The starting design was a 94-residue helical minibinder, modelled against a tautomerase family protein from Bacteroidota.

Target sequence: MVEELTTIALKIEGLPDTDFVRSTAWTYIHEYEAENVFKGGRPQNANGITVEISVFKGGLDFDRKGKLIESFTHVIQKNTQNRMPIYILIKEFETEDWGVLGKRITLDELFNPTHTKPI

Starting binder sequence: NEDEEFYERILKRIMELGRRYEKNGFILKHLILLAQLLYEVKERGFTEEDRRGFEELVEAFEEGPKKGREAARRVIKESTSPDVVLAAQILASV

Folding the sequences together gives this model.
């Protein structure tokens, strides 16, 4: 699933599907037990998946965001047999809203390959 | 060292493009990827084809995204350097 989602993300961004480019796309999986999921402060014992995608502001236009949402939803539906709600959240960040080592990152620092950049 | 001098010279030009397109996160991301690739190639050592290819791509992009994309598409078809082809592939969709 994650590998297929990564392939789709690269395609939508018009990036080549190579090991170098794929290595810049990081995915983190968080799993929660059903008893730790609450609605209105009450346990629901419900299944669901939420995908959060972080991009630079302007990194995806309206049409690309729509394609990303649709394609991710289809891949996840296939892998979950369409048996749970699927939410796709796209978050945009200004570069100056990224803090590194206690300071806002500068534009020039984004080009420094020695910095860790899990975007 | 010639590789470090070339790297720093081309990186400065890429960073200046980053400043020009600071509000365009799509272009900015592609420029950041280009800078990361340039660094990795510097660590392995630039061939003469690498030097020509990276310089040509950056020079074309300095004239604007349209010229940059046109040069990138030609470089993909013509270059014998895998690293320059990858750099051109990164820039071709911008």
């Amino acid at each position: 699933m994650v590998e297929e989602l990564t392939t789709i993300a690269l395609k939508i961004e018009g990036l080549p599907d190579t090991d170098f480019v794929r290595s810049t796309a990081w995915t983190y999986i968080h799993e929660y037990e059903a008893e730790n999921v609450f609605k209105g402060g009450r346990p629901q014992n419900a299944n669901g998946i939420t995908v959060e995608i972080s991009v630079f502001k302007g990194g995806l236009d309206f049409d690309r965001k729509g394609k990303l949402i649709e394609s991710f939803t289809h891949v996840i539906q296939k892998n979950t047999q369409n048996r749970m709600p699927i939410y796709i959240l796209i978050k945009e960040f200004e570069t100056e809203d990224w803090g590194v080592l206690g300071k806002r990152i500068t534009l020039d620092e984004l080009f420094n390959p020695t910095h860790t950049k899990p975007i | 060292n010639e590789d470090e001098e070339f790297y720093e010279r081309i990186l400065k030009r890429i960073m200046e493009l980053g400043r020009r397109y600071e509000k365009n996160g799509f272009i900015l991301k592609h420029l950041i990827l280009l800078a990361q690739l340039l660094y990795e190639v510097k660590e392995r050592g630039f061939t003469e084809e690498d030097r020509r290819g990276f310089e040509e791509l950056v020079e074309a992009f300095e004239e604007g995204p349209k010229k940059g994309r046109e040069a990138a598409r030609r470089v993909i078809k013509e270059s014998t350097s895998p690293d320059v082809v990858l750099a051109a592939q990164i820039l071709a969709s911008v």

Structures and binding outcomes alike were computed from predicted interfaces, not measured.

Binder helix 2 ran through the middle of the site. Its Gly25 made a backbone hydrogen bond with target Lys57, its Lys29 and His30 engaged target Glu13, and its Leu28, Leu31, Ile32 and Ala35 gathered around target Phe111. Further along, its Gln36, Leu37 and Glu40 lay against target Phe20. On one flank, binder helix 1 covered target Leu107, Asp108 and Phe111; on the other, helix 5 rested on the target loop carrying Pro16. Each variant was built on, and compared with, the running best.

## Variant 1: positions 22, 37 and 93

With p.Glu22Val, p.Leu37Val and p.Ser93Pro, predicted affinity fell sharply. No reliable binding arrangement emerged. Binder Leu37 had touched target Phe20, and binder Ser93 had hydrogen-bonded to the backbone of target Gly14. Valine has less reach and proline cannot donate a hydrogen bond, so either may have contributed.

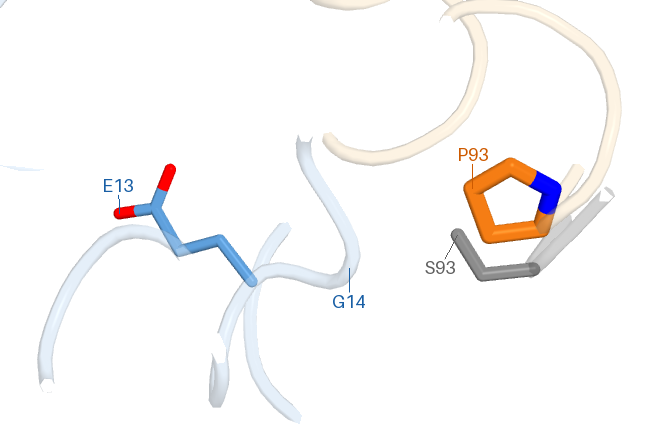
The p.Ser93Pro mutation near target Glu13 and Gly14, with the old side chain gray, the new one orange and target residues blue. Dashes in these pictures mark polar contacts in a single prediction; the discussion ignores those that don't recur across predictions.

## Variant 2: positions 31, 36 and 40

The combination of p.Leu31Ser, p.Gln36Met and p.Glu40Gln was predicted to be severely damaging. The binder could no longer be placed with confidence. Its Leu31 had lain against target Phe111, and its Gln36 and Glu40 against target Phe20. A small, polar serine plausibly covered an aromatic ring poorly, though its effect was not isolated.

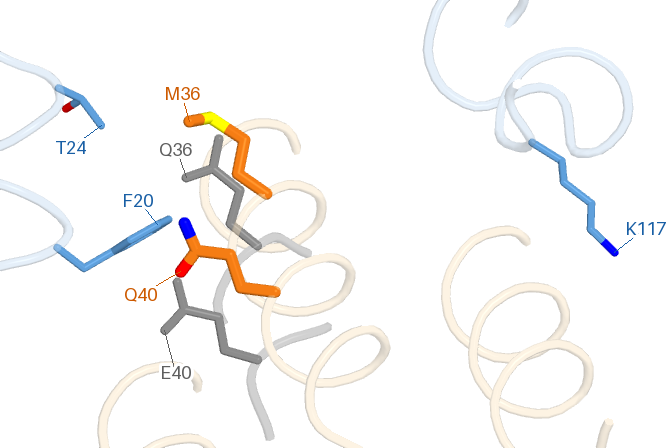
The p.Gln36Met and p.Glu40Gln mutations with target Phe20, Thr24 and Lys117.

## Variant 3: positions 15 and 30

Together, p.Met15Lys and p.His30Arg were predicted to be tolerated, with no clear change. Binder Lys15 kept methionine's contacts, adding a salt bridge to target Asp108 and a hydrogen bond to target Asn112. Binder Arg30 added a salt bridge to target Glu13, but binder Ser93 lost its hydrogen bond. Exposed charge pairs compete with water, which may explain the lack of gain. The starting design remained the running best.

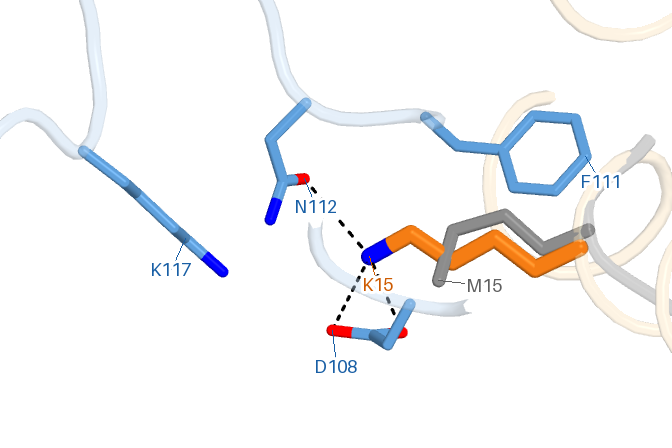
The p.Met15Lys mutation with target Asp108, Phe111 and Asn112.

## Variant 4: positions 33 and 36

With p.Leu33Ile and p.Gln36Trp, the modelled interface improved. Binder Ile33 kept target Leu15 but let go of target Thr24. Whereas binder Gln36 had touched target Phe20, the tryptophan lay against target Thr24 and Pro113 and hydrogen-bonded to the backbone of target Leu110. An indole offers both a broad nonpolar face and an NH donor, which probably suited this spot, although the isoleucine may have helped too. Both mutations were carried forward.

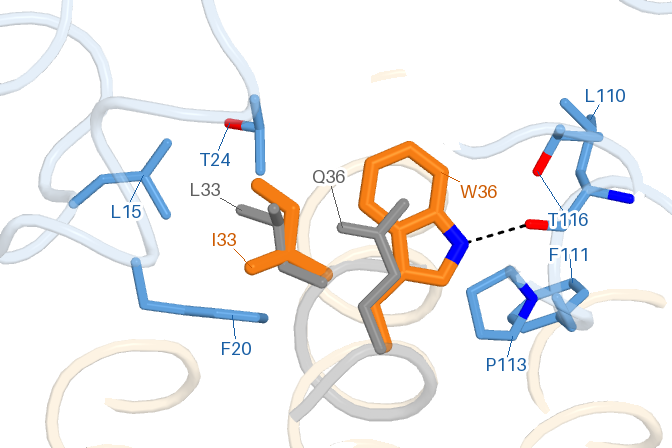
The p.Gln36Trp and p.Leu33Ile mutations with target Leu15, Thr24, Leu110 and Pro113.

## Variant 5: positions 29, 30 and 37

Introducing p.Lys29Arg, p.His30Asp and p.Leu37Met was predicted to impair binding severely. The complex was too uncertain to read new contacts from. Binder Lys29 had formed a salt bridge with target Glu13, and binder His30 had bonded to that residue's backbone. An aspartate there could have brought repulsion while removing a donor, but the other mutations cannot be excluded.

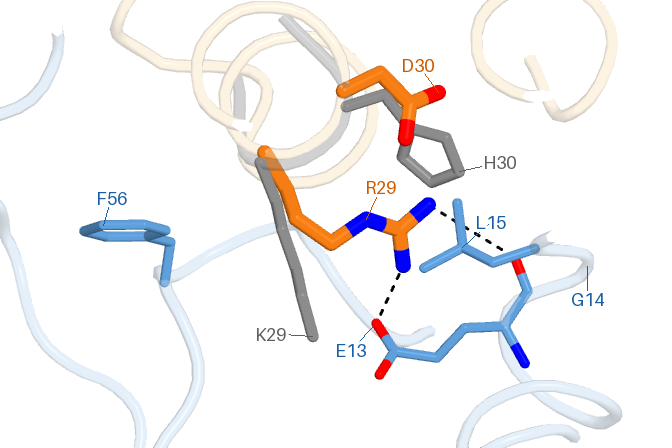
The p.Lys29Arg and p.His30Asp mutations with target Glu13, Leu15 and Phe56.

## Variant 6: positions 22 and 86

Predicted affinity fell with p.Glu22Arg and p.Leu86Tyr. Binder Arg22 only grazed target Leu107, where the glutamate had made proper contact. Binder Leu86 had fitted among target Pro16, Thr18 and Phe20, but tyrosine retained only Thr18. The backbone bond from binder Gly25 to target Lys57 also disappeared, suggesting that the binder had shifted.

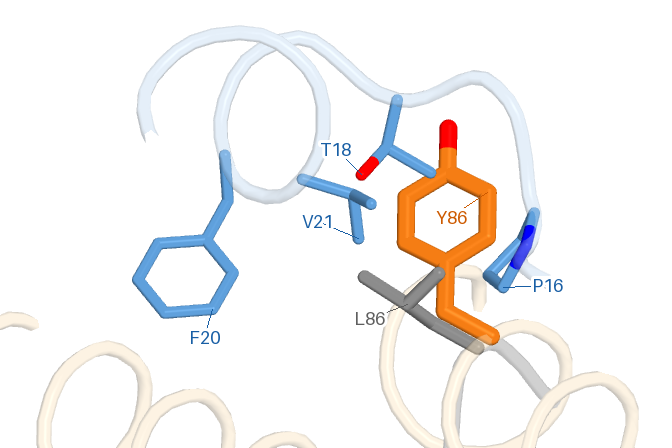
The p.Leu86Tyr mutation with target Pro16, Thr18 and Phe20.

## Variant 7: positions 86 and 90

The modelled interface deteriorated markedly with p.Leu86Arg and p.Ile90Met. Binder Arg86 found no lasting partner, and binder Met90 kept target Pro16 but lost target Val21. Again the bond between binder Gly25 and target Lys57 went missing. Taken with the tyrosine, this suggested that the largely nonpolar patch preferred a compact aliphatic residue at binder position 86.

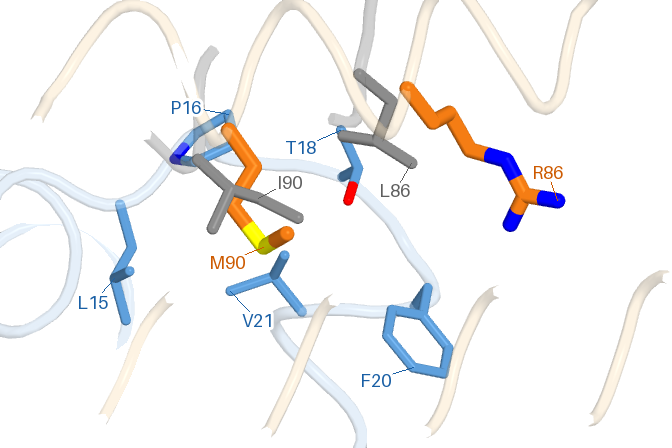
The p.Leu86Arg and p.Ile90Met mutations with target Pro16, Thr18, Phe20 and Val21.

## Variant 8: positions 39 and 89

After p.Tyr39Ile and p.Gln89Met, predicted affinity was essentially unchanged. Binder Ile39 held target Pro113 while giving up Thr114, and binder Met89 touched target Pro16 as glutamine had. Helix 1 also picked up contacts with target Asn112. Preserving contact with the prolines may have been enough; neither mutation was kept.

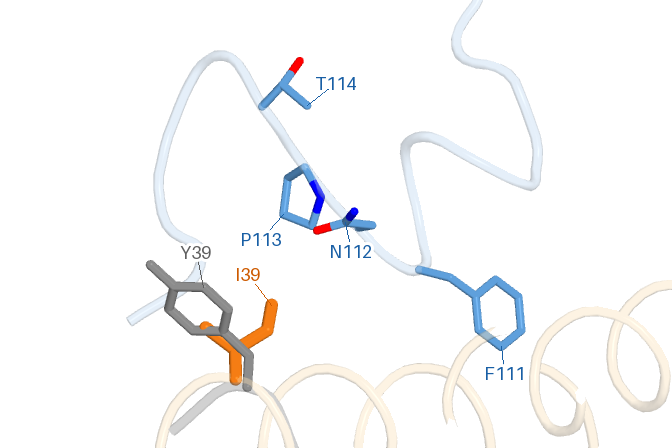
The p.Tyr39Ile mutation with target Pro113 and Thr114.

## Variant 9: positions 25 and 28

The pair p.Gly25Ser and p.Leu28Met sent predicted affinity steeply down. No dependable model of the complex remained. Binder Gly25 had come backbone to backbone with target Lys57, an approach that even a serine might obstruct. Binder Leu28 had bridged target Leu107 and Phe111, so a changed fit there was another possible cause.

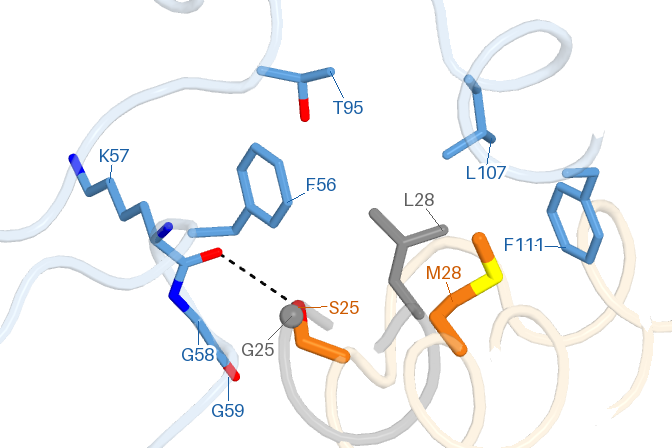
The p.Gly25Ser and p.Leu28Met mutations with target Lys57, Leu107 and Phe111.

## Variant 10: positions 19, 28 and 30

Combining p.Arg19Phe, p.Leu28Ile and p.His30Gln was predicted to be highly damaging. The binder's placement was again uncertain. Phenylalanine could not reproduce the salt bridge from binder Arg19 to target Asp108, and isoleucine moved the branch point of a side chain that had met target Leu107 and Phe111. The hydrogen-bonding histidine changed too, so the cause remained unresolved.

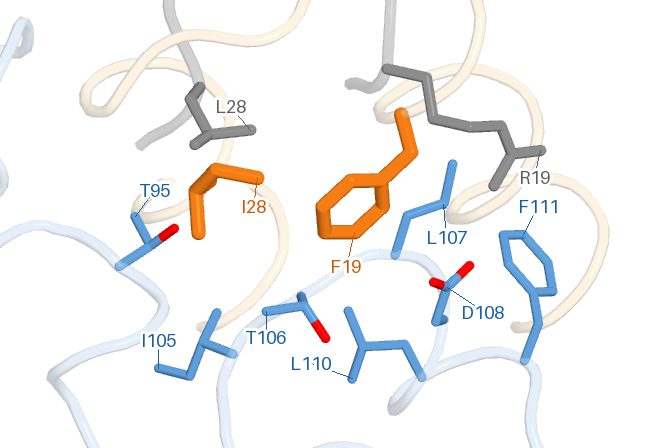
The p.Arg19Phe and p.Leu28Ile mutations with target Leu107, Asp108 and Phe111.

## Variant 11: positions 15, 30 and 61

Predicted affinity rose with p.Met15Gln, p.His30Lys and p.Phe61Leu. Binder Gln15 kept methionine's contacts with target Asp108 and Phe111 and added a hydrogen bond to the Asp108 backbone. Binder Lys30, like histidine, bonded to the backbone of target Glu13 and touched target Leu15. Position 61, in binder helix 3, had no persistent target contact before or after. The new bond was a plausible, unproven source of the gain, and all three mutations entered the running best.

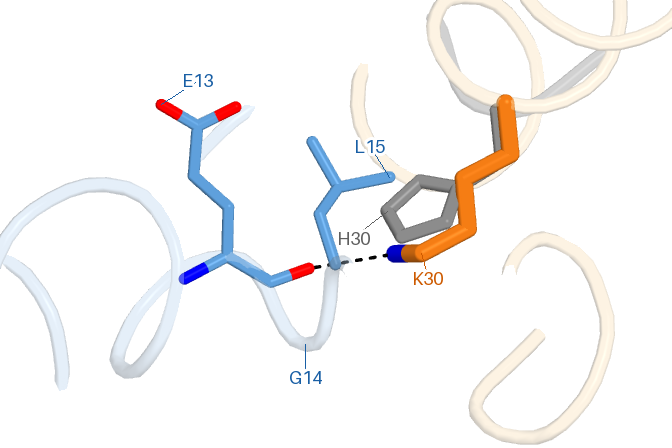
The p.His30Lys mutation with target Glu13, Gly14 and Leu15.

## Variant 12: positions 23 and 37

The mutations p.Lys23Ile and p.Leu37Ala were predicted to impair binding. Binder position 23 only brushed the loop around target Lys57 with either side chain. Binder Ala37 still reached target Phe20, presumably covering less of the ring than leucine had, and binder Ile90 lost target Val21.

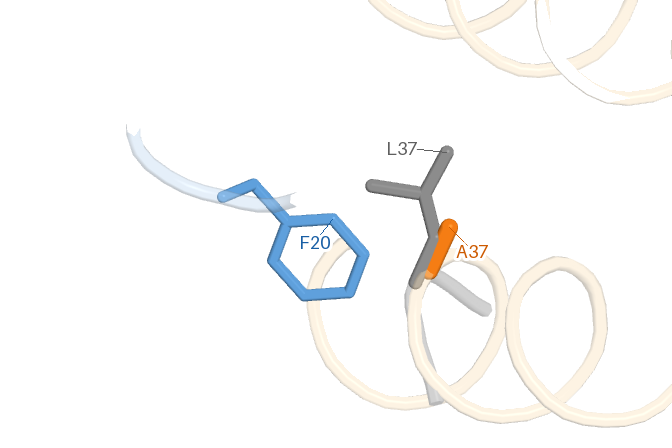
The p.Leu37Ala mutation with target Phe20.

## Variant 13: positions 39 and 90

With p.Tyr39Gly and p.Ile90Thr, the modelled interface deteriorated. Glycine gave up the hold of binder Tyr39 on target Pro113 and Thr114, while binder Thr90 merely skimmed target Pro16 and Val21. Since isoleucine had been tolerated at binder position 39, lost nonpolar bulk seemed a likelier explanation than lost aromaticity.

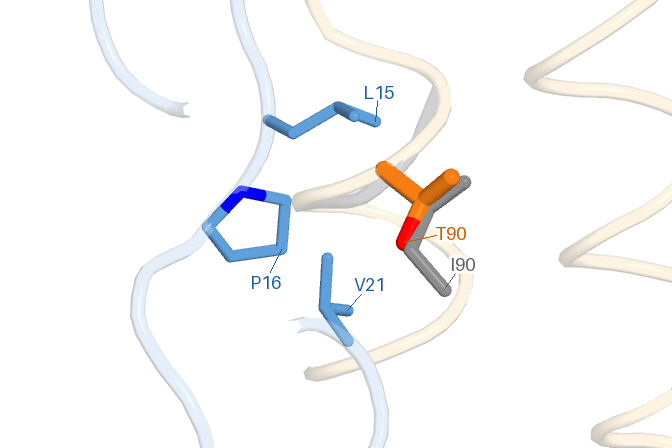
The p.Ile90Thr mutation with target Leu15, Pro16 and Val21.

## Variant 14: positions 11 and 37

Pairing p.Leu11Asp with p.Leu37Ala lowered predicted affinity drastically. Binder Leu11 had touched target Phe111, whereas the aspartate made no stable contact, and binder Gln15 lost its hydrogen bond. Binder Ala37 still met target Phe20. That alanine had accompanied a smaller decline in variant 12, which pointed to the charge beside the hydrophobic patch as an added cost.

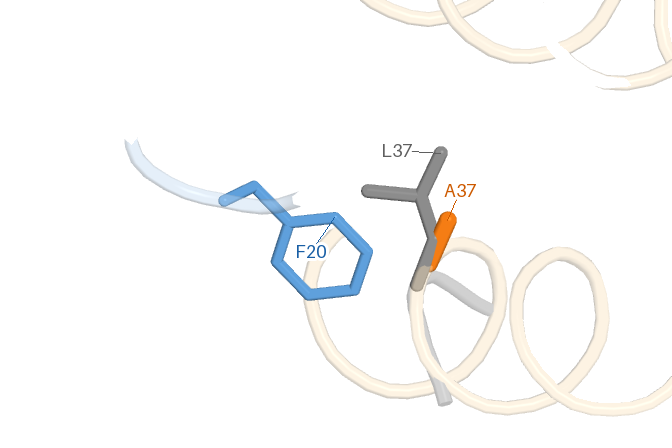
The p.Leu37Ala mutation beside target Phe20.

## Variant 15: positions 7, 26 and 37

The set p.Tyr7Ser, p.Phe26Leu and p.Leu37Met was predicted to be strongly damaging. Binder Leu26 retained target Glu13 and Gly59 but lost phenylalanine's contact with target Arg64 and the backbone bond to target Gly58. Binder Met37 stayed on target Phe20. Binder Ser7 lost tyrosine's glancing contacts, and helix 1 loosened around target Asp108 and Phe111, so removing either aromatic ring may have mattered.

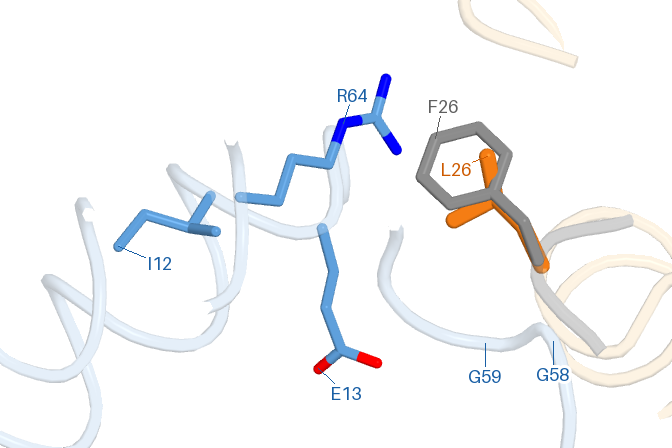
The p.Phe26Leu mutation with target Glu13, Gly58, Gly59 and Arg64.

## Variant 16: positions 40 and 89

Predicted affinity dropped heavily with p.Glu40Pro and p.Gln89Ile. Binder Ile89 still touched target Pro16, but binder Pro40 lost glutamate's contact with target Phe20, and binder Leu86 also left that ring. Proline interrupts helical hydrogen bonding, making distortion of helix 2 a reasonable suspect.

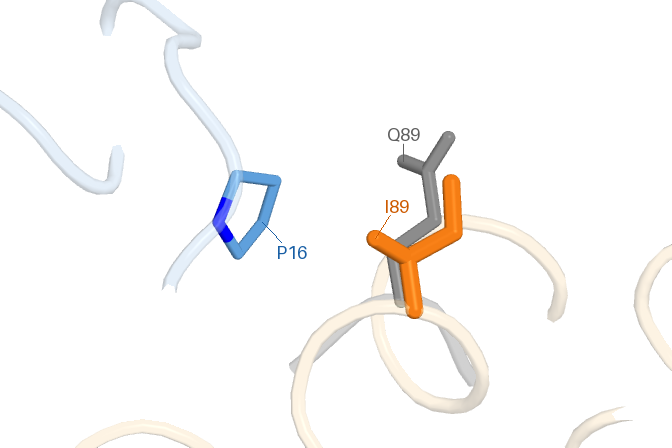
The p.Gln89Ile mutation with target Pro16.

## Variant 17: positions 26 and 35

The mutations p.Phe26Trp and p.Ala35Gly were predicted to be advantageous. Binder Trp26 preserved phenylalanine's contacts and extended to target Gly14. Binder Gly35 made less contact with target Phe111 than alanine had, but neighbouring binder Trp36 now reached that ring. The larger aromatic face, the room left by glycine, or both may have been responsible. This variant became the running best.

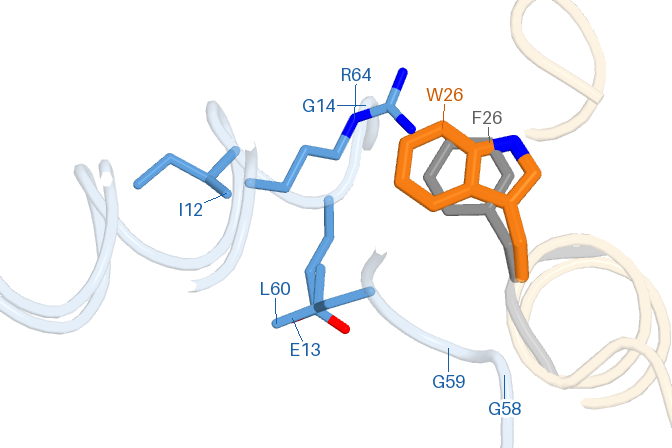
The p.Phe26Trp mutation with target Glu13, Gly14, Gly58, Gly59 and Arg64.

## Variant 18: positions 14 and 15

With p.Ile14Gln and p.Gln15His, predicted affinity fell. Binder Gln14 scarcely reached target Phe111, which isoleucine had covered. Binder His15 gained target Leu107 but lacked glutamine's backbone hydrogen bond. Binder Arg19 also lost its salt bridge, and binder Leu28 its contacts, suggesting that the cluster around target Phe111 had loosened.

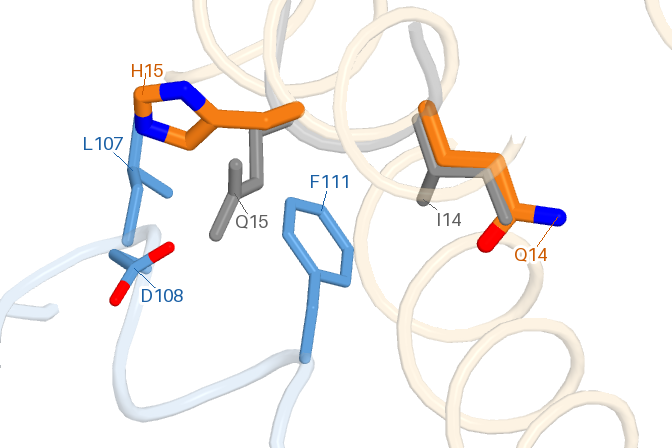
The p.Ile14Gln and p.Gln15His mutations with target Leu107, Asp108 and Phe111.

## The final design

Variant 17 was the best overall, with a confidently modelled interface and predicted affinity far above the start. It carried p.Met15Gln, p.Phe26Trp, p.His30Lys, p.Leu33Ile, p.Ala35Gly, p.Gln36Trp and p.Phe61Leu.

Final binder sequence: NEDEEFYERILKRIQELGRRYEKNGWILKKLIILGWLLYEVKERGFTEEDRRGFEELVEALEEGPKKGREAARRVIKESTSPDVVLAAQILASV

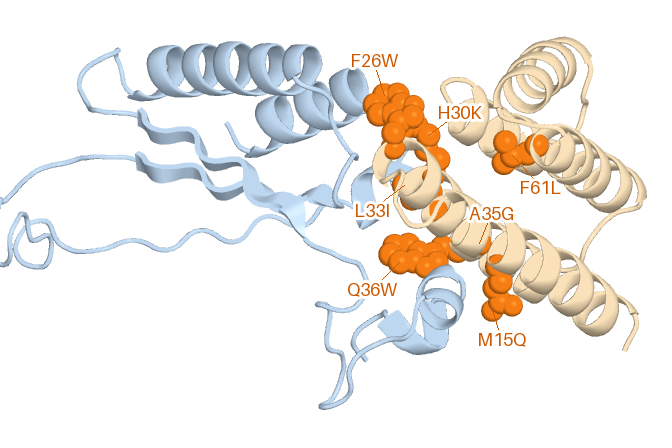
The final complex, with the target pale blue, the binder pale orange and the side chains that differ from the start as orange spheres.

## What the target wanted

Because mutations always came in groups, preferences at single positions remained inferences. The predictions favored a hydrophobic collar around target Phe111, built from binder Leu11, Ile14, Leu28, Leu31 and Ile32. They also favored aliphatic side chains at binder positions 33, 37, 86 and 90, facing target Leu15, Pro16, Phe20 and Val21. Tryptophan was preferred at binder position 26, against the target's glycine-rich loop and Arg64, and at 36, beside glycine at 35 and within reach of the target Leu110 backbone. Binder position 39 accepted tyrosine or isoleucine against target Pro113.

Among polar contacts, the predictions favored binder Gln15 and Arg19 at target Asp108, lysines at binder positions 29 and 30 by target Glu13, and backbone bonds from binder Gly25 and Ser93. Extra salt bridges brought no evident gain. The changes to avoid were polar or charged residues on the hydrophobic patches, an acid facing target Glu13, a side chain at binder position 25, less bulk at 26 or 37, and proline within helix 2.